The protein component of bacterial ribonuclease P poses a mixed chemical problem. The site in question combines positively charged lysines and arginines, aromatic and aliphatic side chains, and exposed backbone groups. A binder has to accommodate all of these at once. Every structure and outcome described here is computed, and none has been measured.

Target sequence: MKFSESLKKNKDFQIVYRTGNSLANRSLVMYKKENGLGKNRLGISVSKKVGNSVVRHHLTRLVRESYRLQEEHFKCGYDIVIVVRVSAKEITYADMESALIHLGKLHDIYNIS

The starting minibinder, which meets the site mainly through two helices: MKSVSRDEMAEIAERGADAQIRLLERAEREGESSPSATRAALAEFQKAMRKVLNRVIDAHERQ

Here is the predicted structure of the unmutated complex.
Amino acid sequence: MKFSESLKKNKDFQIVYRTGNSLANRSLVMYKKENGLGKNRLGISVSKKVGNSVVRHHLTRLVRESYRLQEEHFKCGYDIVIVVRVSAKEITYADMESALIHLGKLHDIYNIS
Amino acid sequence: MKSVSRDEMAEIAERGADAQIRLLERAEREGESSPSATRAALAEFQKAMRKVLNRVIDAHERQ
């Protein structure tokens, strides 16, 4: 990611869950929380119910790549946690990107350029 | 003390997503044309969901 960091600490995920806002579509849940850091942090969660470690690594990579390609359109200063829903197990790159953009717009943190 | 696992959060997130989508589908089915009413319903849902998440997280931090 070019100007965002990874959200890695479980405590940081918990803060986003406890105090952030969540919106969903059929593929993803997106949590959003203002962080005061002047940059975004991206956390990704893929449950063991979605698939084995190969499937989960693949989905994590899809989210990260889709975010990276759209990164400049996201408003700065947010911790963003993406939960990949079970129904998205076989999601394509194109549908992942669309799902991410859709939630970014619903959260009012995606700028159309 | 233990944090809520990411798998537990994913389960809660899935249940919340299903409920949110049903709420939006019901609003469309009942012919609500007011974007402000839809936005208010989403805000109330988010508030309720946050309360549930906080109770679950607080319970795990006490273990």

Each step mutates the current lead, initially this starting design, and is compared with it. Residues belong to the binder unless identified as the target's.

## Step 1

Problem: What do Glu14Leu in helix 1 and Arg50Glu and Asn54Ala in helix 2 do together?

Solution: Predicted binding is far weaker, and no reliable pose emerges. In the lead, Glu14 forms a salt bridge with target Arg85 and a hydrogen bond to the backbone of target Val86, neither possible for a leucine side chain. Arg50 hydrogen-bonds to target Gly20 and Asn21, while Asn54 only grazes target Arg18. Lost polar bonds are a plausible cause, but the mutations cannot be judged separately.

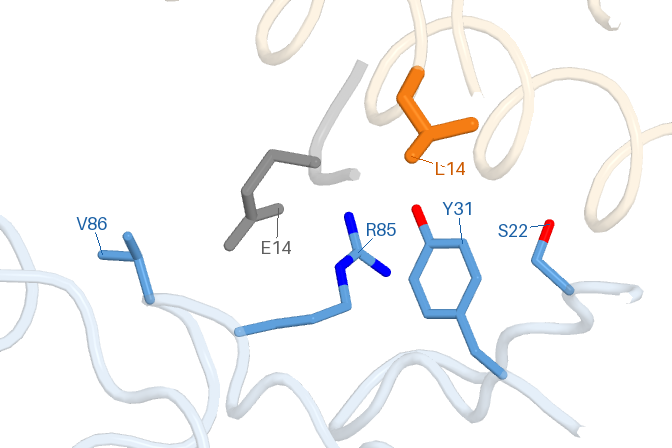
Glu14Leu overlaid on the earlier pose near target Arg85 and Val86, with the old side chain gray, the new one orange and target residues blue. Dashes in these pictures mark polar contacts in a single prediction; the discussion ignores those that don't recur across predictions.

## Step 2

Problem: What if one acid shortens, Glu14Asp, while another lengthens, Asp58Glu in helix 2?

Solution: Predicted affinity is about level, so the lead stays. Asp14 reproduces glutamate's bonds to target Arg85 and Val86. Glu58 loses the salt bridge to target Arg18, which may be dispensable or offset by new contacts, such as Asp7 bonding to target Ser47.

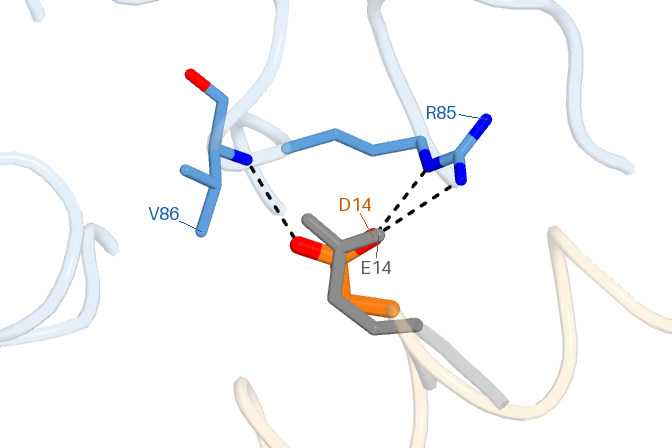
Glu14Asp beside target Arg85 and Val86.

## Step 3

Problem: How does the binder fare with Asp18Met in helix 1 and Ile57Arg in helix 2?

Solution: It comes out far behind in the prediction, without a trustworthy pose. Asp18 pairs with target Arg85 in the lead, and Ile57 rests against target Arg18. Methionine removes a complementary charge and arginine brings like charges together, so either could be responsible.

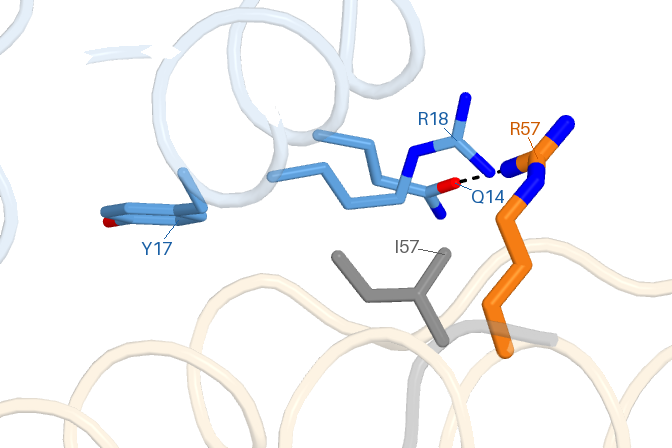
Ile57Arg with target Gln14, Tyr17 and Arg18.

## Step 4

Problem: What follows from Gln46Lys, Leu53Val and Glu61Asn, all in helix 2?

Solution: The variant is inferior by the score, and its placement is uncertain. The original residues hydrogen-bond to the backbone of target Ser22, contact target Tyr31 and pair with target Arg18, respectively. Valine's shorter reach could hurt, as could a more positive helix facing a basic surface.

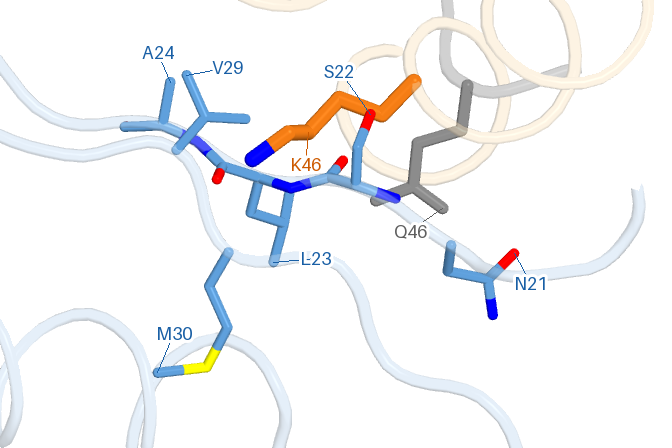
Gln46Lys overlaid on the earlier pose near target Asn21, Ser22 and Leu23.

## Step 5

Problem: What is the effect of Met9Trp and Gln20Met in helix 1 with Gln46Leu in helix 2?

Solution: Predicted affinity falls sharply, and the complex cannot be modelled with confidence. In the lead, Met9 lies against target Tyr17, where rigid tryptophan may not fit. Gln20 and Gln46 bond to the backbone at target Ala24 and Ser22, which their nonpolar replacements cannot do.

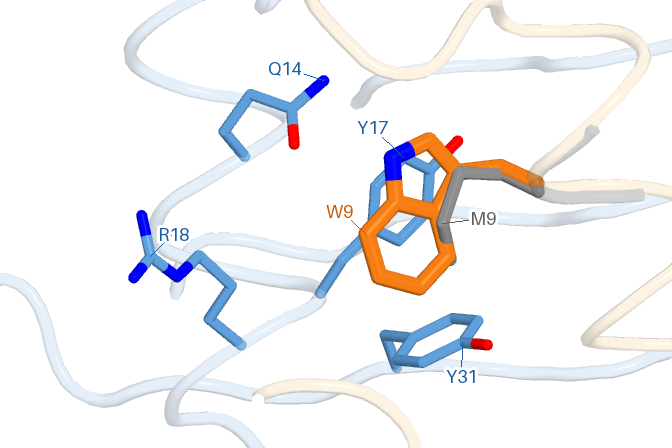
Met9Trp among target Gln14, Tyr17 and Tyr31.

## Step 6

Problem: How do Arg6Met, at the start of helix 1, and Asn54Thr compare with the lead?

Solution: The prediction is essentially a tie, and the lead is retained. Met6 keeps arginine's packing against target Phe13 but gives up its hydrogen bond to the backbone of target Lys8. Thr54 sits more closely against target Arg18 than asparagine does. These changes may balance out.

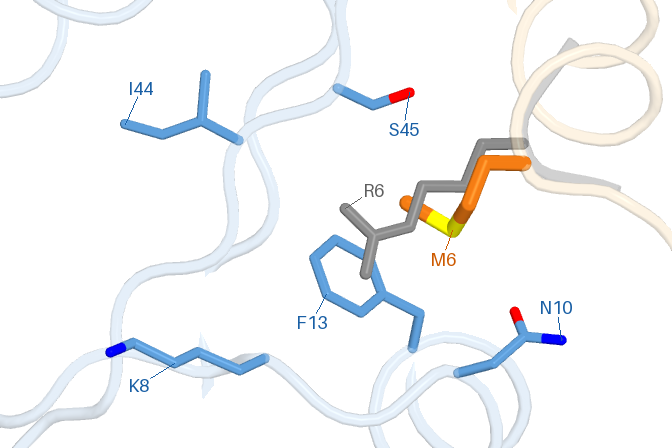
Arg6Met near target Lys8 and Phe13.

## Step 7

Problem: What happens when Ala17Gly removes a methyl group from helix 1?

Solution: Predicted binding scarcely changes, so alanine stays. Its packing against target Arg85 gives way to faint contacts with target Ala24, Val29 and Arg85. Ile21 gains contact with target Ala24, while Glu11 and Glu14 lose their salt bridges, suggesting an even trade.

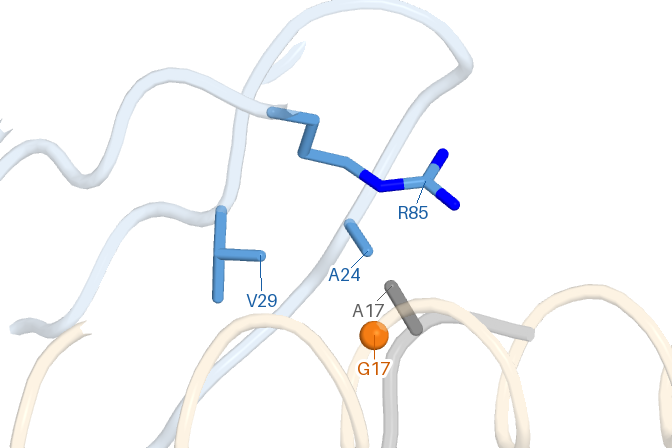
Ala17Gly facing target Ala24, Val29 and Arg85.

## Step 8

Problem: What does the shorter polar side chain of Gln20Ser do?

Solution: The variant scores about the same and is not kept. Serine loses glutamine's packing on target Leu23 and its bond to the backbone of target Ala24. New hydrogen bonds from Arg6 and Asp7 to target Ser45 and Ser47 may compensate.

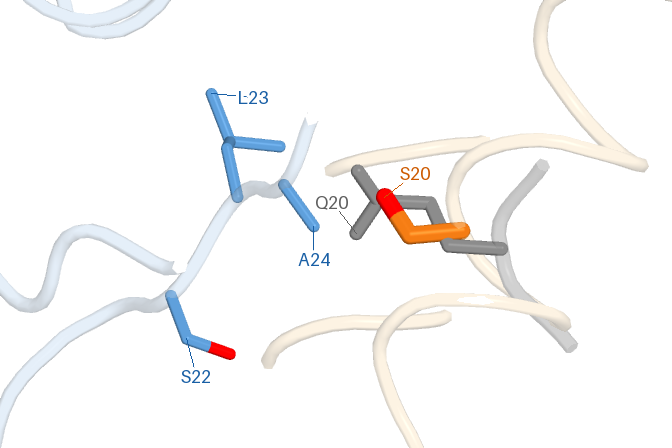
Gln20Ser beside target Ser22, Leu23 and Ala24.

## Step 9

Problem: Where do Ala10Glu in helix 1, Gln20Arg and Arg50Tyr leave the design?

Solution: It is expected to be a much weaker binder, and has no dependable pose. Ala10 lies against target Ser47 in the lead, so glutamate may crowd that spot. The other mutations replace residues that bond to the target's backbone at Ala24 and Gly20. The blame cannot be divided.

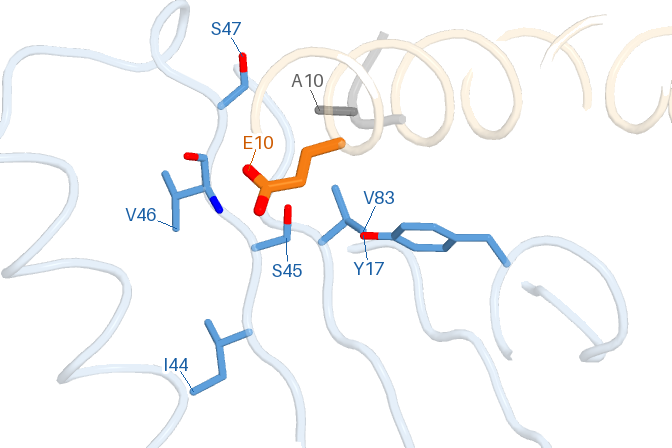
Ala10Glu near target Ser45, Ser47 and Val83.

## Step 10

Problem: What does Glu14Asp do alone?

Solution: Predicted affinity holds steady, and the lead is unchanged. Aspartate again keeps the salt bridge to target Arg85 and the bond to the backbone of target Val86. Either length of acid apparently reaches both.

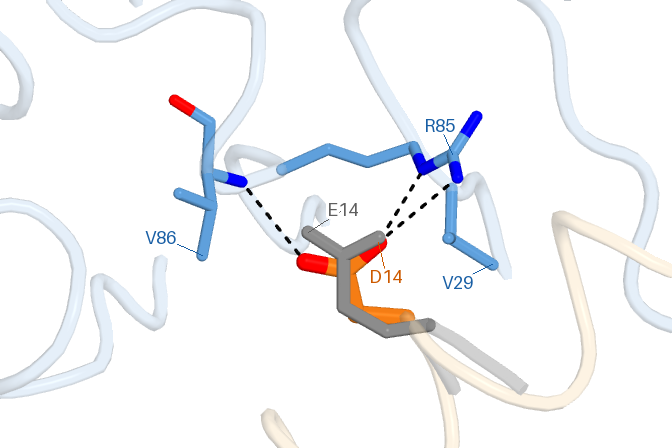
Glu14Asp with target Val29, Arg85 and Val86.

## Step 11

Problem: How does an aromatic ring in helix 2, Leu53Phe, affect the design?

Solution: Predicted binding is far stronger, and this variant becomes the current lead. Leucine contacts target Tyr31, whereas phenylalanine settles against target Tyr17. Val4 and Met9 also gain packing on target Gln14, although Glu11 loses its salt bridge to target Lys49. Leucine reaches target Tyr17 in steps 2 and 7 without an overall gain, so the benefit probably comes from the ring's broader, flatter surface.

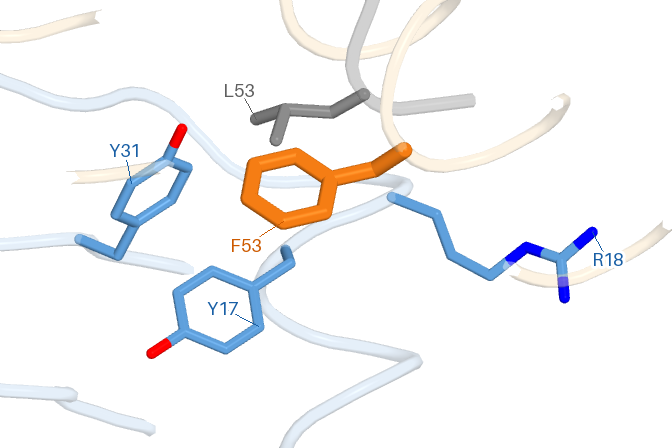
Leu53Phe among target Tyr17, Arg18 and Tyr31.

## Step 12

Problem: What comes of trimming a long side chain with Arg6Ser?

Solution: The score hardly moves, and the mutation is dropped. In this lead, arginine contacts target Phe13 and bonds to the backbone of target Ile44. Serine merely brushes target Asn10 and Ser45, so those arginine contacts appear dispensable.

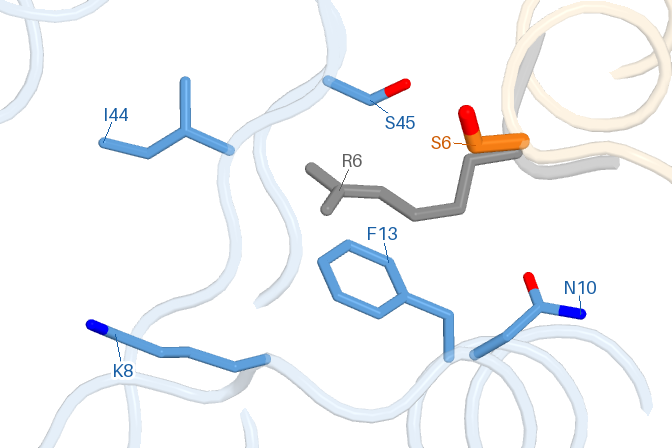
Arg6Ser near target Asn10, Phe13, Ile44 and Ser45.

## Step 13

Problem: What do Glu14Asp and Ala17Gly do together, with Phe53 present?

Solution: The pair comes out ahead in the prediction and is carried forward. Asp14 keeps the salt bridge to target Arg85 and restores the backbone bond to target Val86, which Glu14 lacks in the preceding lead. Gly17 trades packing on target Arg85 for light contact. Smaller residues may let helix 1 seat better. Each is neutral alone in the starting design, so the gain could reflect their pairing or the presence of Phe53.

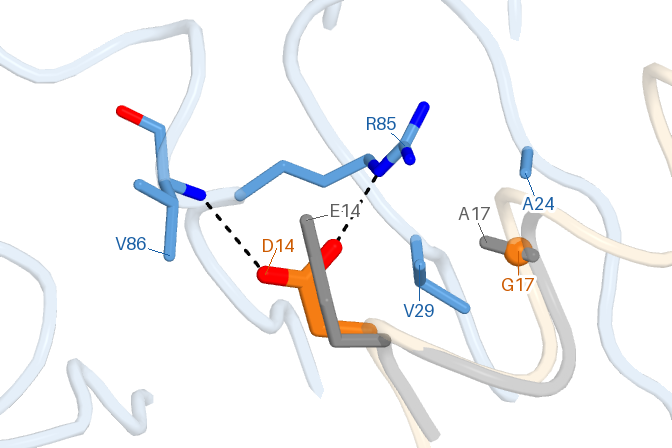
Glu14Asp and Ala17Gly with target Ala24, Val29, Arg85 and Val86.

## Step 14

Problem: What is the result of Asp7Asn and Ile21Trp, both in helix 1?

Solution: Predicted affinity falls, and neither is kept. Asn7 preserves aspartate's contacts with target Ser47 and Lys48 but lacks its negative charge. Trp21 retains contact with target Asn25 while exchanging target Ala24 for target Arg26. Lost attraction or awkward bulk could be the cause, and the contacts do not settle which.

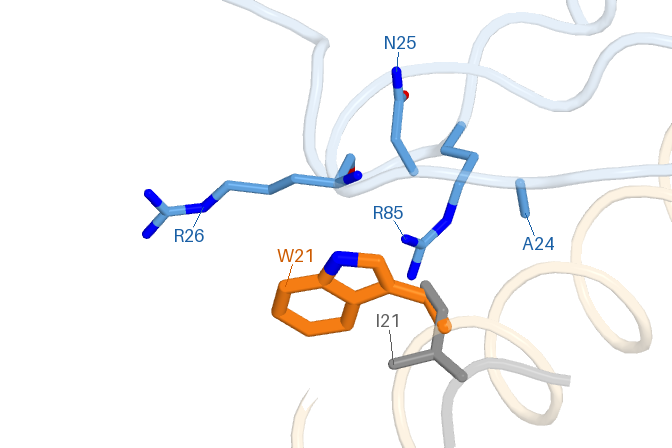
Ile21Trp beside target Ala24, Asn25 and Arg26.

## Step 15

Problem: How do Arg6Met, Gln46Asn and Asn54Thr combine?

Solution: The variant is superior by the score and becomes the current lead. Met6 packs against target Asn10 and Phe13, giving up arginine's bond to target Ile44. Asn46 keeps the hydrogen bonds to target Ser22, and Thr54 keeps one to target Arg18, while Asp58 loses its salt bridge. These contacts do not clearly explain the gain. Nor can Gln46Asn take the credit, since step 6 tests the other two on a different lead.

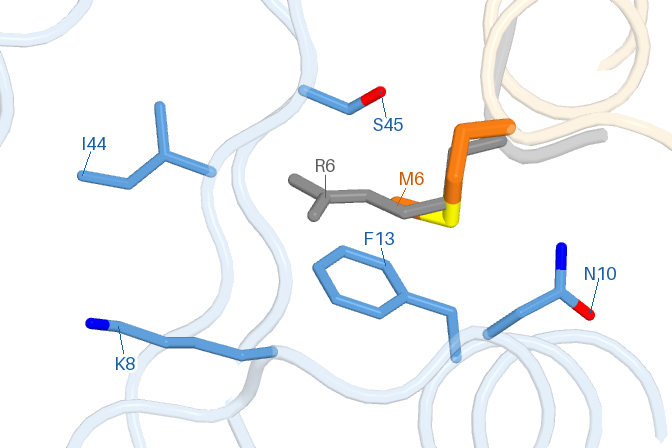
Arg6Met with target Asn10, Phe13 and Ile44.

## Step 16

Problem: What do Ser3Glu and Val4Ile do in the binder's opening loop?

Solution: Predicted binding is about the same, so the lead stands. Serine makes only glancing contact, whereas Glu3 forms a salt bridge with target Lys11 and a hydrogen bond to target Gln14. Ile4 repeats valine's contacts with target Asn10 and Gln14. The added polar bonds may be worth little where water competes for them.

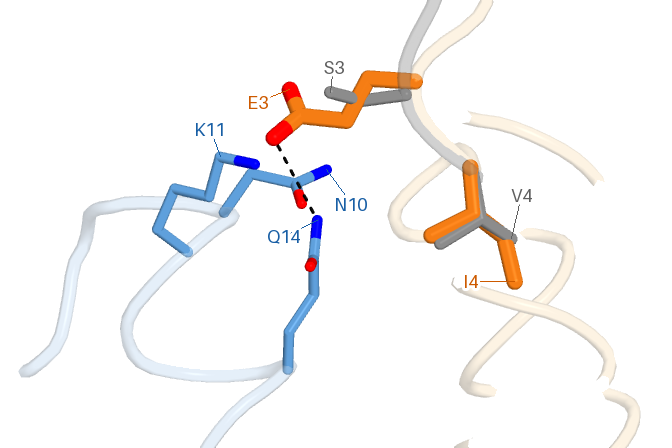
Ser3Glu and Val4Ile near target Asn10, Lys11 and Gln14.

## What the target wants

The best design comes from step 15 and carries Arg6Met, Glu14Asp, Ala17Gly, Gln46Asn, Leu53Phe and Asn54Thr. Its interface is confidently modelled, and its predicted binding is far stronger than the starting design's.

Final sequence: MKSVSMDEMAEIADRGGDAQIRLLERAEREGESSPSATRAALAEFNKAMRKVFTRVIDAHERQ

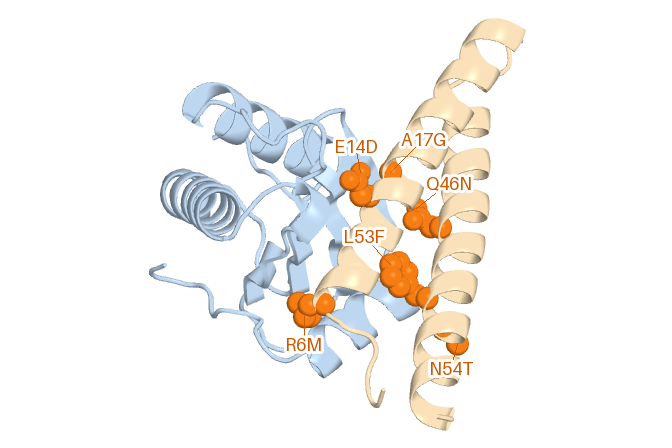
The final complex, with the target pale blue, the binder pale orange and side chains that differ from the start as orange spheres.

The predictions most clearly favor phenylalanine at binder position 53, against target Tyr17 and Arg18, with Met9 and Ile57 providing nonpolar packing on the same target helix. They also favor acids at 14 and 18 facing target Arg85, with Asp14 best accompanied by Gly17.

Other preferences are less certain because they rest on grouped mutations. They include a small residue at 10, Asp7 beside target Lys48, Ile21 against target Ala24, and hydrogen-bonding side chains at 46 and 50 along target Gly20 to Ser22. Positions 6 and 20 tolerate serine, and extra polar contacts from the opening loop bring no evident gain.

The predictions disfavor combinations that strip away acids or backbone-binding groups, add positive charge near target Arg18, or put bulkier residues at 9, 10 or 21.